Stepwise Mutation of an Antibody Fv Against the C-Type Lectin Domain of Rat CLEC9A

The target was the C-type lectin domain of C-type lectin domain family 9 member A (CLEC9A) from Rattus norvegicus.

Target sequence: NGKSCYYAFDRWETWNNSKKSCLKEGDSLLQIDSKEEMEFINLSIWKLKGGYEYWVGVFQDGPSGSWFWEDGSSPLSDLLPTDRQLSASQICGYLKDHTLISDNCSNWKYFICE

Starting antibody Fv (H: heavy chain, L: light chain, each numbered sequentially as shown): VH: QVQLVQSGAEVKKPGSSVKVSCKASGGSDGFYIISWVRQAPGQGLEWMGWINTGDGTANYAQKFQGRVIITADESSNTAYMELNSLKSEDTAVYYCAKHDQILVFSPDGDTREVQNIWGQGTMVTVSS VL: DIVLTQTPLSLPVSLGDQASISCRSSQSVDSGNPPYHRHWYLQKPGQSPKLLIYKVSMRLSGVPDRFSGSGSGTDFTLKISRVEAEDLGVYFCSQTTPTFRTTFGAGTKLELK

Both the structures and the effects on binding described here were computed from models, and none has been tested by experiment.

The first step introduced H:p.Val104Leu in the third complementarity-determining region (CDR) of the heavy chain, CDR-H3, with the starting Fv as the template. The variant was expected to be a weaker binder, and the template was kept. Val104 had packed against target Tyr7, and Leu104 did the same, while the neighboring H:Ser106 gained a contact with target Cys5. The listed contacts therefore do not account for the loss. The longer leucine side chain may have fitted less well beside the tyrosine, but this is only an inference.

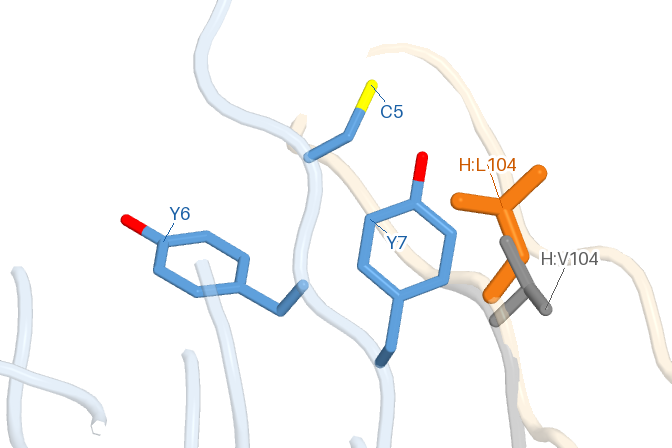
Close-up of H:p.Val104Leu, with the old side chain in gray, the new one in orange and target residues Cys5, Tyr6 and Tyr7 in blue. Throughout, dashed lines are the polar contacts of just the one model drawn; only those that persist from model to model count as bonds in the text.

The second step placed H:p.Asp100Glu in the same loop. Predicted affinity was about level with that of the template, which was retained. Asp100 had formed a salt bridge with target Arg11, and Glu100 formed it too. Both side chains carry a negative charge, which probably explains why the exchange mattered so little.

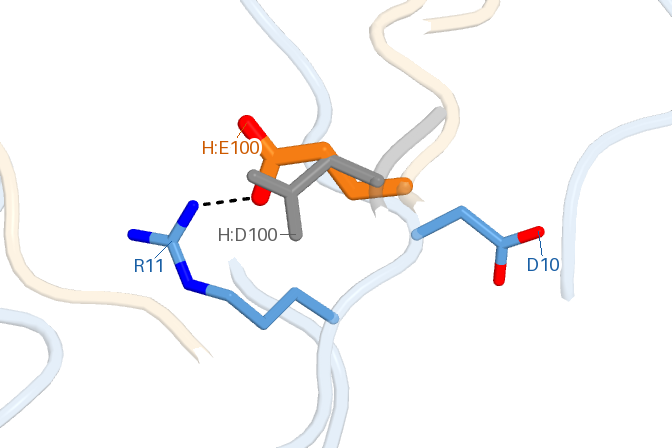
Close-up of H:p.Asp100Glu with target residues Asp10 and Arg11.

In the third step, H:p.Asp55Ile in CDR-H2 was combined with L:p.Thr99Gly in CDR-L3. The double mutant was superior by the score, with a higher predicted affinity, and it became the new template. Asp55 had only grazed target Thr14 and Asn17, whereas Ile55 packed against Asn17. Thr99 had made no steady contact with the target, and Gly99 came only lightly against target Trp108. Elsewhere, H:Phe31 gained a contact with target Ser21 and L:Pro35 one with target Tyr52, while H:Trp50 lost its packing on Trp108. The uncharged isoleucine may have suited close packing better than aspartate, but the two mutations were not separated, so neither can be credited alone.

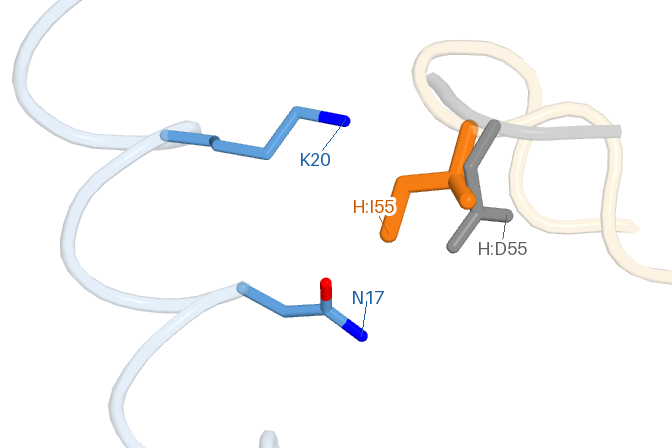
Close-up of H:p.Asp55Ile with target residues Asn17 and Lys20, the old binder being laid onto the new pose.

The fourth step introduced H:p.Ser106Thr in CDR-H3. This variant was inferior by the score, with a lower predicted affinity, and the template stood. Ser106 had packed against target Cys5, and Thr106 kept that contact. Around it, H:Phe105 gained packing on target Ala8, and H:Pro107 exchanged target Phe40 for target Lys3. The extra methyl group of threonine may have been enough to displace Pro107 from the aromatic ring of Phe40.

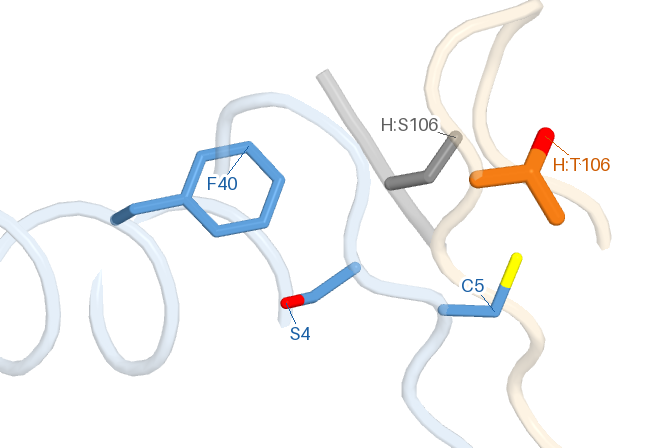
Close-up of H:p.Ser106Thr with target residues Ser4, Cys5 and Phe40.

The fifth step joined H:p.Phe31Ile in CDR-H1, L:p.Tyr36Arg in CDR-L1 and L:p.Pro98Ala in CDR-L3. The triple mutant was expected to be a much weaker binder and was not carried forward. In the template, Phe31 had packed against target Ser21 and Lys24, Pro98 had lightly touched target Trp12 and Trp108, and Tyr36 had made no steady contact. The model could not place the variant reliably on the target, so its new contacts cannot be read. Replacing Phe31 removed an aromatic ring from the interface, which may have contributed, but the three effects cannot be told apart.

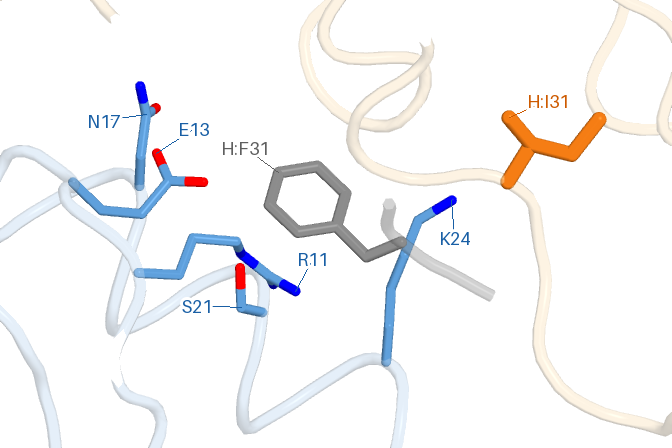
Close-up of H:p.Phe31Ile with target residues Arg11, Glu13, Asn17, Ser21 and Lys24, the variant being laid onto the earlier design's pose.

The sixth step changed the glycine now present in CDR-L3, as L:p.Gly99Val. Predicted affinity was far lower, and the template remained in place. Gly99 had lain lightly against target Trp108, whereas Val99 packed against target Trp12. L:Phe100 also gained a contact with target Arg11, but L:His37 lost its packing on both Trp12 and target Tyr110. Since this mutation was made alone, the penalty belongs to it. The likeliest reading is that a side chain larger than glycine crowded this spot and pushed its neighbors aside.

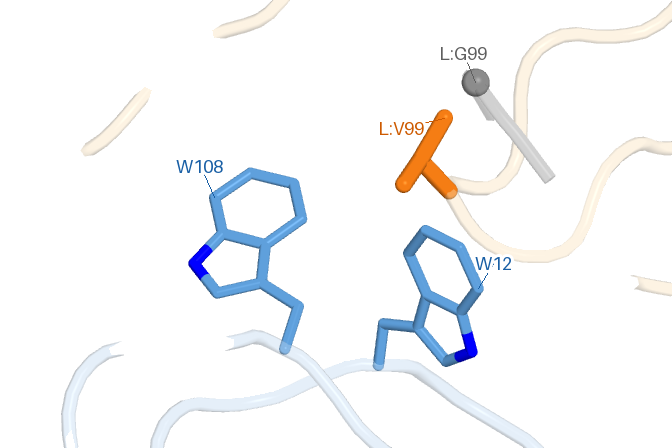
Close-up of L:p.Gly99Val with target residues Trp12 and Trp108, the old binder being laid onto the new pose.

The seventh step combined H:p.Phe31Asp in CDR-H1 with H:p.Leu103Gly and H:p.Phe105Leu in CDR-H3. By the score the variant was greatly inferior to the template, which was predicted to bind far better and was kept. Phe31 had again packed on target Ser21 and Lys24. Leu103 had paired backbone to backbone with target Ala8 and packed on Ala8 and Leu48. Phe105 had paired in the same way with target Tyr6 and filled a largely greasy patch formed by Tyr6, Phe40, Ile41, Ser44, Ile45 and Leu48. No trustworthy pose emerged for the variant. All three mutations took away hydrophobic bulk, a plausible shared cause, though their shares are unknown.

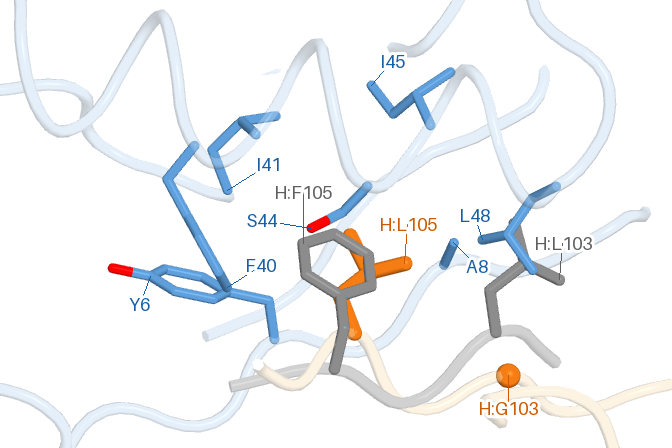
Close-up of H:p.Phe105Leu and H:p.Leu103Gly with target residues Tyr6, Ala8, Phe40, Ile41, Ser44, Ile45 and Leu48.

The eighth step brought together H:p.Leu103Trp and H:p.Pro107Phe in CDR-H3 and L:p.His37Val in CDR-L1. The variant was expected to bind much more weakly, so the template did not change. Leu103 had held the backbone pairing and packing described above, and Pro107 had rested on target Phe40. His37 had packed on target Trp12 and Tyr110 and hydrogen-bonded to Tyr110. The modeled complex was again too uncertain to show what replaced these contacts. Two much larger side chains entered the heavy-chain loop, and crowding is a reasonable suspicion, but the loss cannot be assigned to any one mutation.

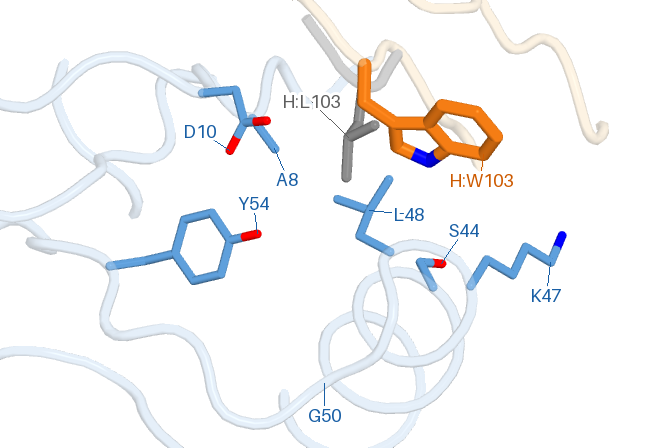
Close-up of H:p.Leu103Trp with target residues Ala8, Asp10, Ser44, Lys47, Leu48, Gly50 and Tyr54.

The ninth step carried H:p.Ile55Tyr in CDR-H2 with H:p.Ser106Asp and H:p.Arg112Val in CDR-H3. Its predicted affinity was much lower than the template's, and none of the three was adopted. Ile55 had packed on target Asn17, Ser106 on target Cys5, and the side chain of Arg112 had hydrogen-bonded to the backbone of target Leu48. The variant had no dependable placement from which to read contacts. Valine's side chain cannot form a hydrogen bond, so the link to Leu48 could not have survived in its old form, but how much this mattered beside the other two changes is unresolved.

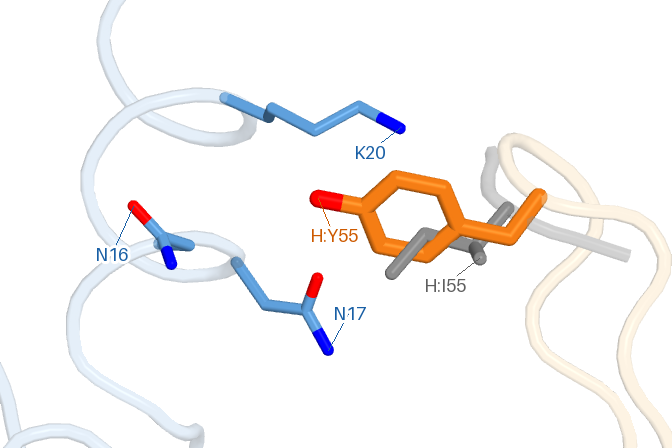
Close-up of H:p.Ile55Tyr with target residues Asn16, Asn17 and Lys20, the variant being laid onto the earlier design's pose.

The tenth step paired H:p.Asn52Gln in CDR-H2 with L:p.Pro34Trp in CDR-L1. The pair was far inferior by the score, with binding predicted to be much weaker, and the template was retained. Asn52 had hydrogen-bonded to target Glu13, and Gln52 still did. Pro34 had packed on target Trp12, but Trp34 found no steady partner. H:Trp50 gained target Trp108 and H:Ile102 gained target Tyr7, while H:Phe105, H:Asp110 and H:Arg112 all lost contacts with target Leu48. The bulk of tryptophan may have shifted the binder, though the pair leaves this unproven.

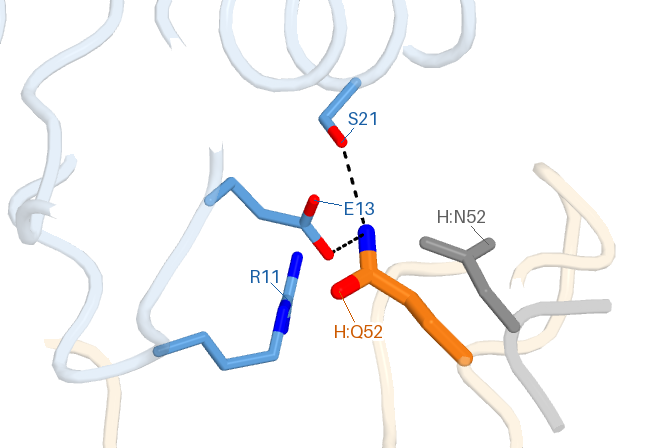
Close-up of H:p.Asn52Gln with target residues Arg11, Glu13 and Ser21.

The eleventh step combined H:p.Ile102Val in CDR-H3 with L:p.Lys55Thr in CDR-L2. The double mutant was expected to be a weaker binder, and the template was left as it was. Ile102 had packed on target Phe9, and Val102 touched both Phe9 and Tyr7. Lys55 had formed a salt bridge with target Asp10, whereas Thr55 made no steady contact. H:Trp50 and L:Phe100 gained packing on target Trp108 and Arg11, but L:Pro35, L:His37 and L:Met58 lost contacts with target Tyr52, Tyr110 and Lys49. Threonine has no charge to offer Asp10, which probably contributed to the decline.

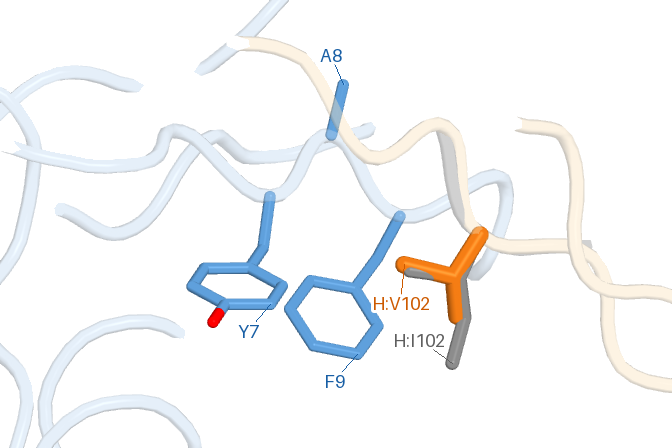
Close-up of H:p.Ile102Val with target residues Tyr7, Ala8 and Phe9.

The twelfth step introduced L:p.Phe100Asn alone in CDR-L3. The mutant was predicted to bind far more strongly, and it became the new template. Phe100 had packed on target Trp12. Asn100 kept that packing and added a hydrogen bond from its side chain to the Trp12 backbone. Nearby, contact with target Tyr52 passed from L:Pro35 to L:Pro34. The gain is plausibly linked to the new hydrogen bond, which the phenylalanine side chain could not make.

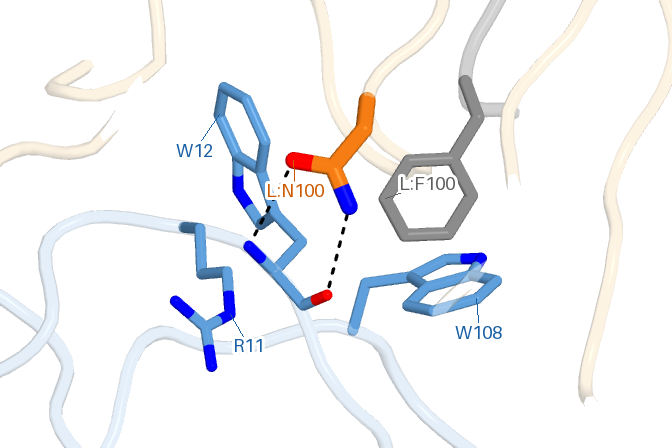
Close-up of L:p.Phe100Asn with target residues Arg11, Trp12 and Trp108.

The thirteenth step changed the same position again, as L:p.Asn100Tyr, together with L:p.Gly32Phe in CDR-L1. Predicted affinity was lower, and Asn100 stayed in the template. Tyr100 retained both the packing on target Trp12 and the side-chain hydrogen bond to its backbone, and it also reached target Trp108. Gly32 had lightly touched target Tyr52, while Phe32 made no steady contact. The hydrogen bond was thus not sufficient by itself to preserve the score. Added bulk at one or both positions may have been unfavorable.

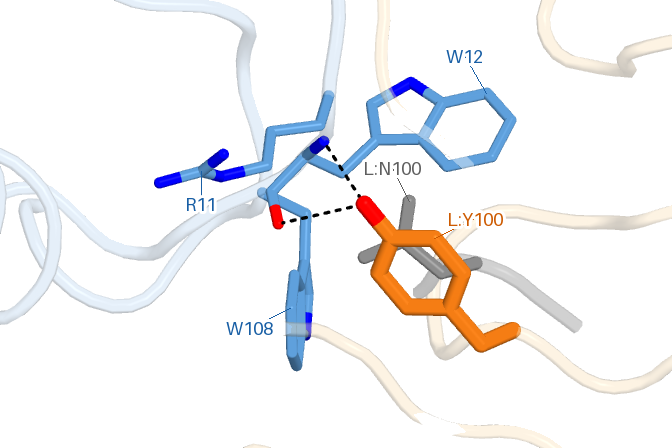
Close-up of L:p.Asn100Tyr with target residues Arg11, Trp12 and Trp108.

The fourteenth step joined H:p.Thr57Pro in CDR-H2 and H:p.Asp110Asn in CDR-H3. The variant was rated about equal to the template in predicted binding, and the template was kept. Thr57 had barely met target Asn17, and Pro57 made no steady contact. Asp110 had formed a salt bridge with target Lys47 and packed on target Leu48; Asn110, being uncharged, kept only the packing. H:Phe31 meanwhile gained a backbone hydrogen bond to target Arg11 and packing on target Lys20, which may have offset the lost salt bridge.

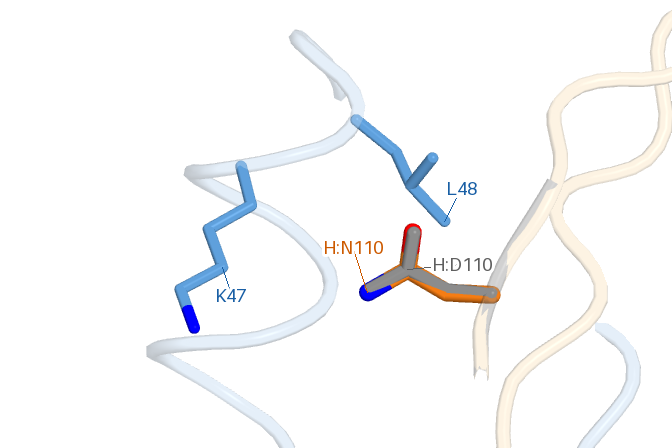
Close-up of H:p.Asp110Asn with target residues Lys47 and Leu48.

The fifteenth step brought in H:p.Phe31His in CDR-H1, H:p.Asn52Tyr in CDR-H2 and L:p.Gly99Met in CDR-L3. The triple mutant was expected to be a far weaker binder and was set aside. Phe31 had packed on target Ser21; His31 packed on target Lys24 instead, with a backbone hydrogen bond to target Glu25. Asn52 had hydrogen-bonded to target Glu13, but Tyr52 packed on target Arg11. Gly99 had lightly touched target Trp12 and Trp108, and Met99 packed on Trp108. The salt bridge from H:Asp110 to target Lys47 and the packing of L:Pro34 on target Tyr52 were lost. Met99 again put bulk where glycine had been, a likely contributor, but the other two changes may have mattered as well.

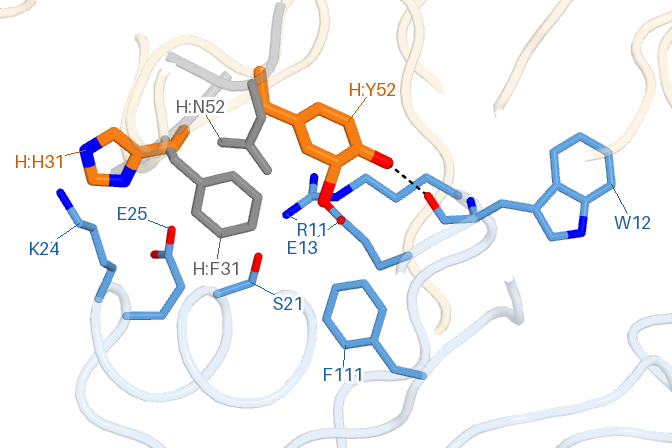
Close-up of H:p.Phe31His and H:p.Asn52Tyr with target residues Arg11, Trp12, Glu13, Ser21, Lys24, Glu25 and Phe111.

The sixteenth step combined H:p.Leu103Ile in CDR-H3, L:p.Pro34Ser in CDR-L1 and L:p.Lys55Arg in CDR-L2. Predicted affinity was essentially unchanged, and the template was not replaced. Ile103 kept the backbone pairing with target Ala8 and the packing on target Leu48, but lost side contacts with Ala8 and target Ile45. Pro34 had packed on target Tyr52, while Ser34 only brushed it and target Gly51. Arg55 preserved the salt bridge with target Asp10 and added a side-chain hydrogen bond to the backbone of target Lys49. H:Phe105 lost its contact with Leu48. Overall, the substitutions at 103 and 55 conserved hydrophobic character and positive charge, respectively, which fits the small net effect.

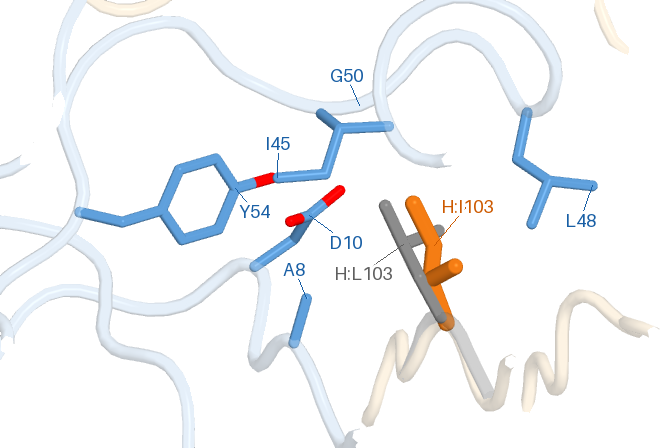
Close-up of H:p.Leu103Ile with target residues Ala8, Asp10, Ile45, Leu48, Gly50 and Tyr54.

The seventeenth step joined H:p.Gln101Ile in CDR-H3, L:p.His37Asn in CDR-L1 and L:p.Pro98Lys in CDR-L3. The triple mutant was superior by the score, with stronger predicted binding, and it replaced the template. Ile101 kept both the backbone pairing with target Asp10 and the packing on it. Asn37 only skimmed target Trp12 and Tyr110, where His37 had packed on both and hydrogen-bonded to Tyr110. Lys98 packed on Trp12, as Pro98 had. H:Phe31 gained a backbone hydrogen bond to target Arg11 and packing on target Lys20, and L:Tyr36 gained packing on target Lys49, while H:Asp100 lost its salt bridge with Arg11. The contacts gained by Phe31 and Tyr36 may explain the improvement, but it cannot be divided among the three mutations.

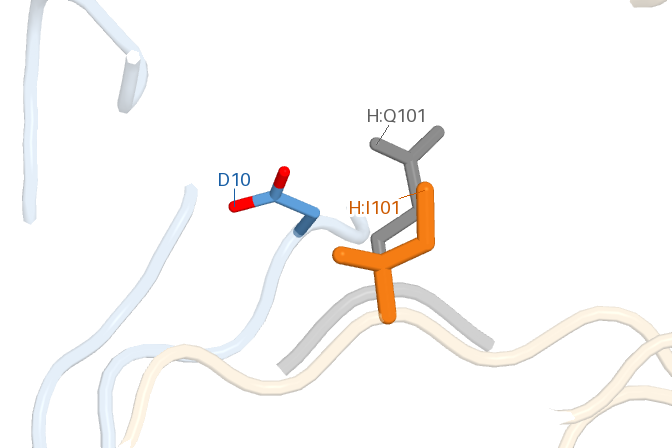
Close-up of H:p.Gln101Ile with target residue Asp10.

The best design overall was this last template, which carried H:p.Asp55Ile, H:p.Gln101Ile, L:p.His37Asn, L:p.Pro98Lys, L:p.Thr99Gly and L:p.Phe100Asn. It was predicted to bind far more strongly than the starting Fv, through an interface modeled with confidence.

Final Fv sequence (H: and L: chains): VH: QVQLVQSGAEVKKPGSSVKVSCKASGGSDGFYIISWVRQAPGQGLEWMGWINTGIGTANYAQKFQGRVIITADESSNTAYMELNSLKSEDTAVYYCAKHDIILVFSPDGDTREVQNIWGQGTMVTVSS VL: DIVLTQTPLSLPVSLGDQASISCRSSQSVDSGNPPYNRHWYLQKPGQSPKLLIYKVSMRLSGVPDRFSGSGSGTDFTLKISRVEAEDLGVYFCSQTTKGNRTTFGAGTKLELK

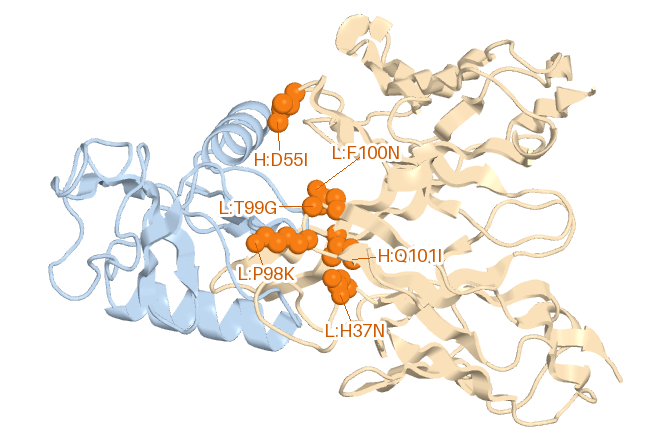
The whole final complex, with the target in pale blue, the binder in pale orange and the side chains that differ from the start as orange spheres.

Taken together, the predictions favored a binder whose CDR-H3 lay along target residues 6 to 10, with backbone pairing from H:Ile101, H:Leu103 and H:Phe105. Position 105 appeared to want a large hydrophobic side chain for the patch around target Phe40, Ile41, Ile45 and Leu48, although its one replacement was made in company. At 103, leucine or isoleucine was accepted, while glycine and tryptophan appeared only in combinations that scored far worse. Valine at 104 and serine at 106 were better left alone, as even the modest enlargements to leucine and threonine lowered the score. Phenylalanine at H:31 was best retained, since every variant lacking it fell sharply, though never as a single mutation.

In the light chain, the clearest lessons lay beside target Trp12 and Trp108. Position 99 favored glycine, and position 100 favored a small polar asparagine able to hydrogen-bond to the Trp12 backbone. Position 55 seemed to want a positive charge facing target Asp10, as arginine was tolerated and threonine accompanied a loss. Not every charged contact was equally valuable: the salt bridges from H:Asp100 to Arg11 and from H:Asp110 to Lys47 could each disappear without a lower overall score, at least alongside other changes. The predictions therefore advised against added bulk at L:99 and loss of hydrophobic bulk in the center of CDR-H3, and they left the separate merits of H:Ile55, H:Ile101, L:Asn37 and L:Lys98 open.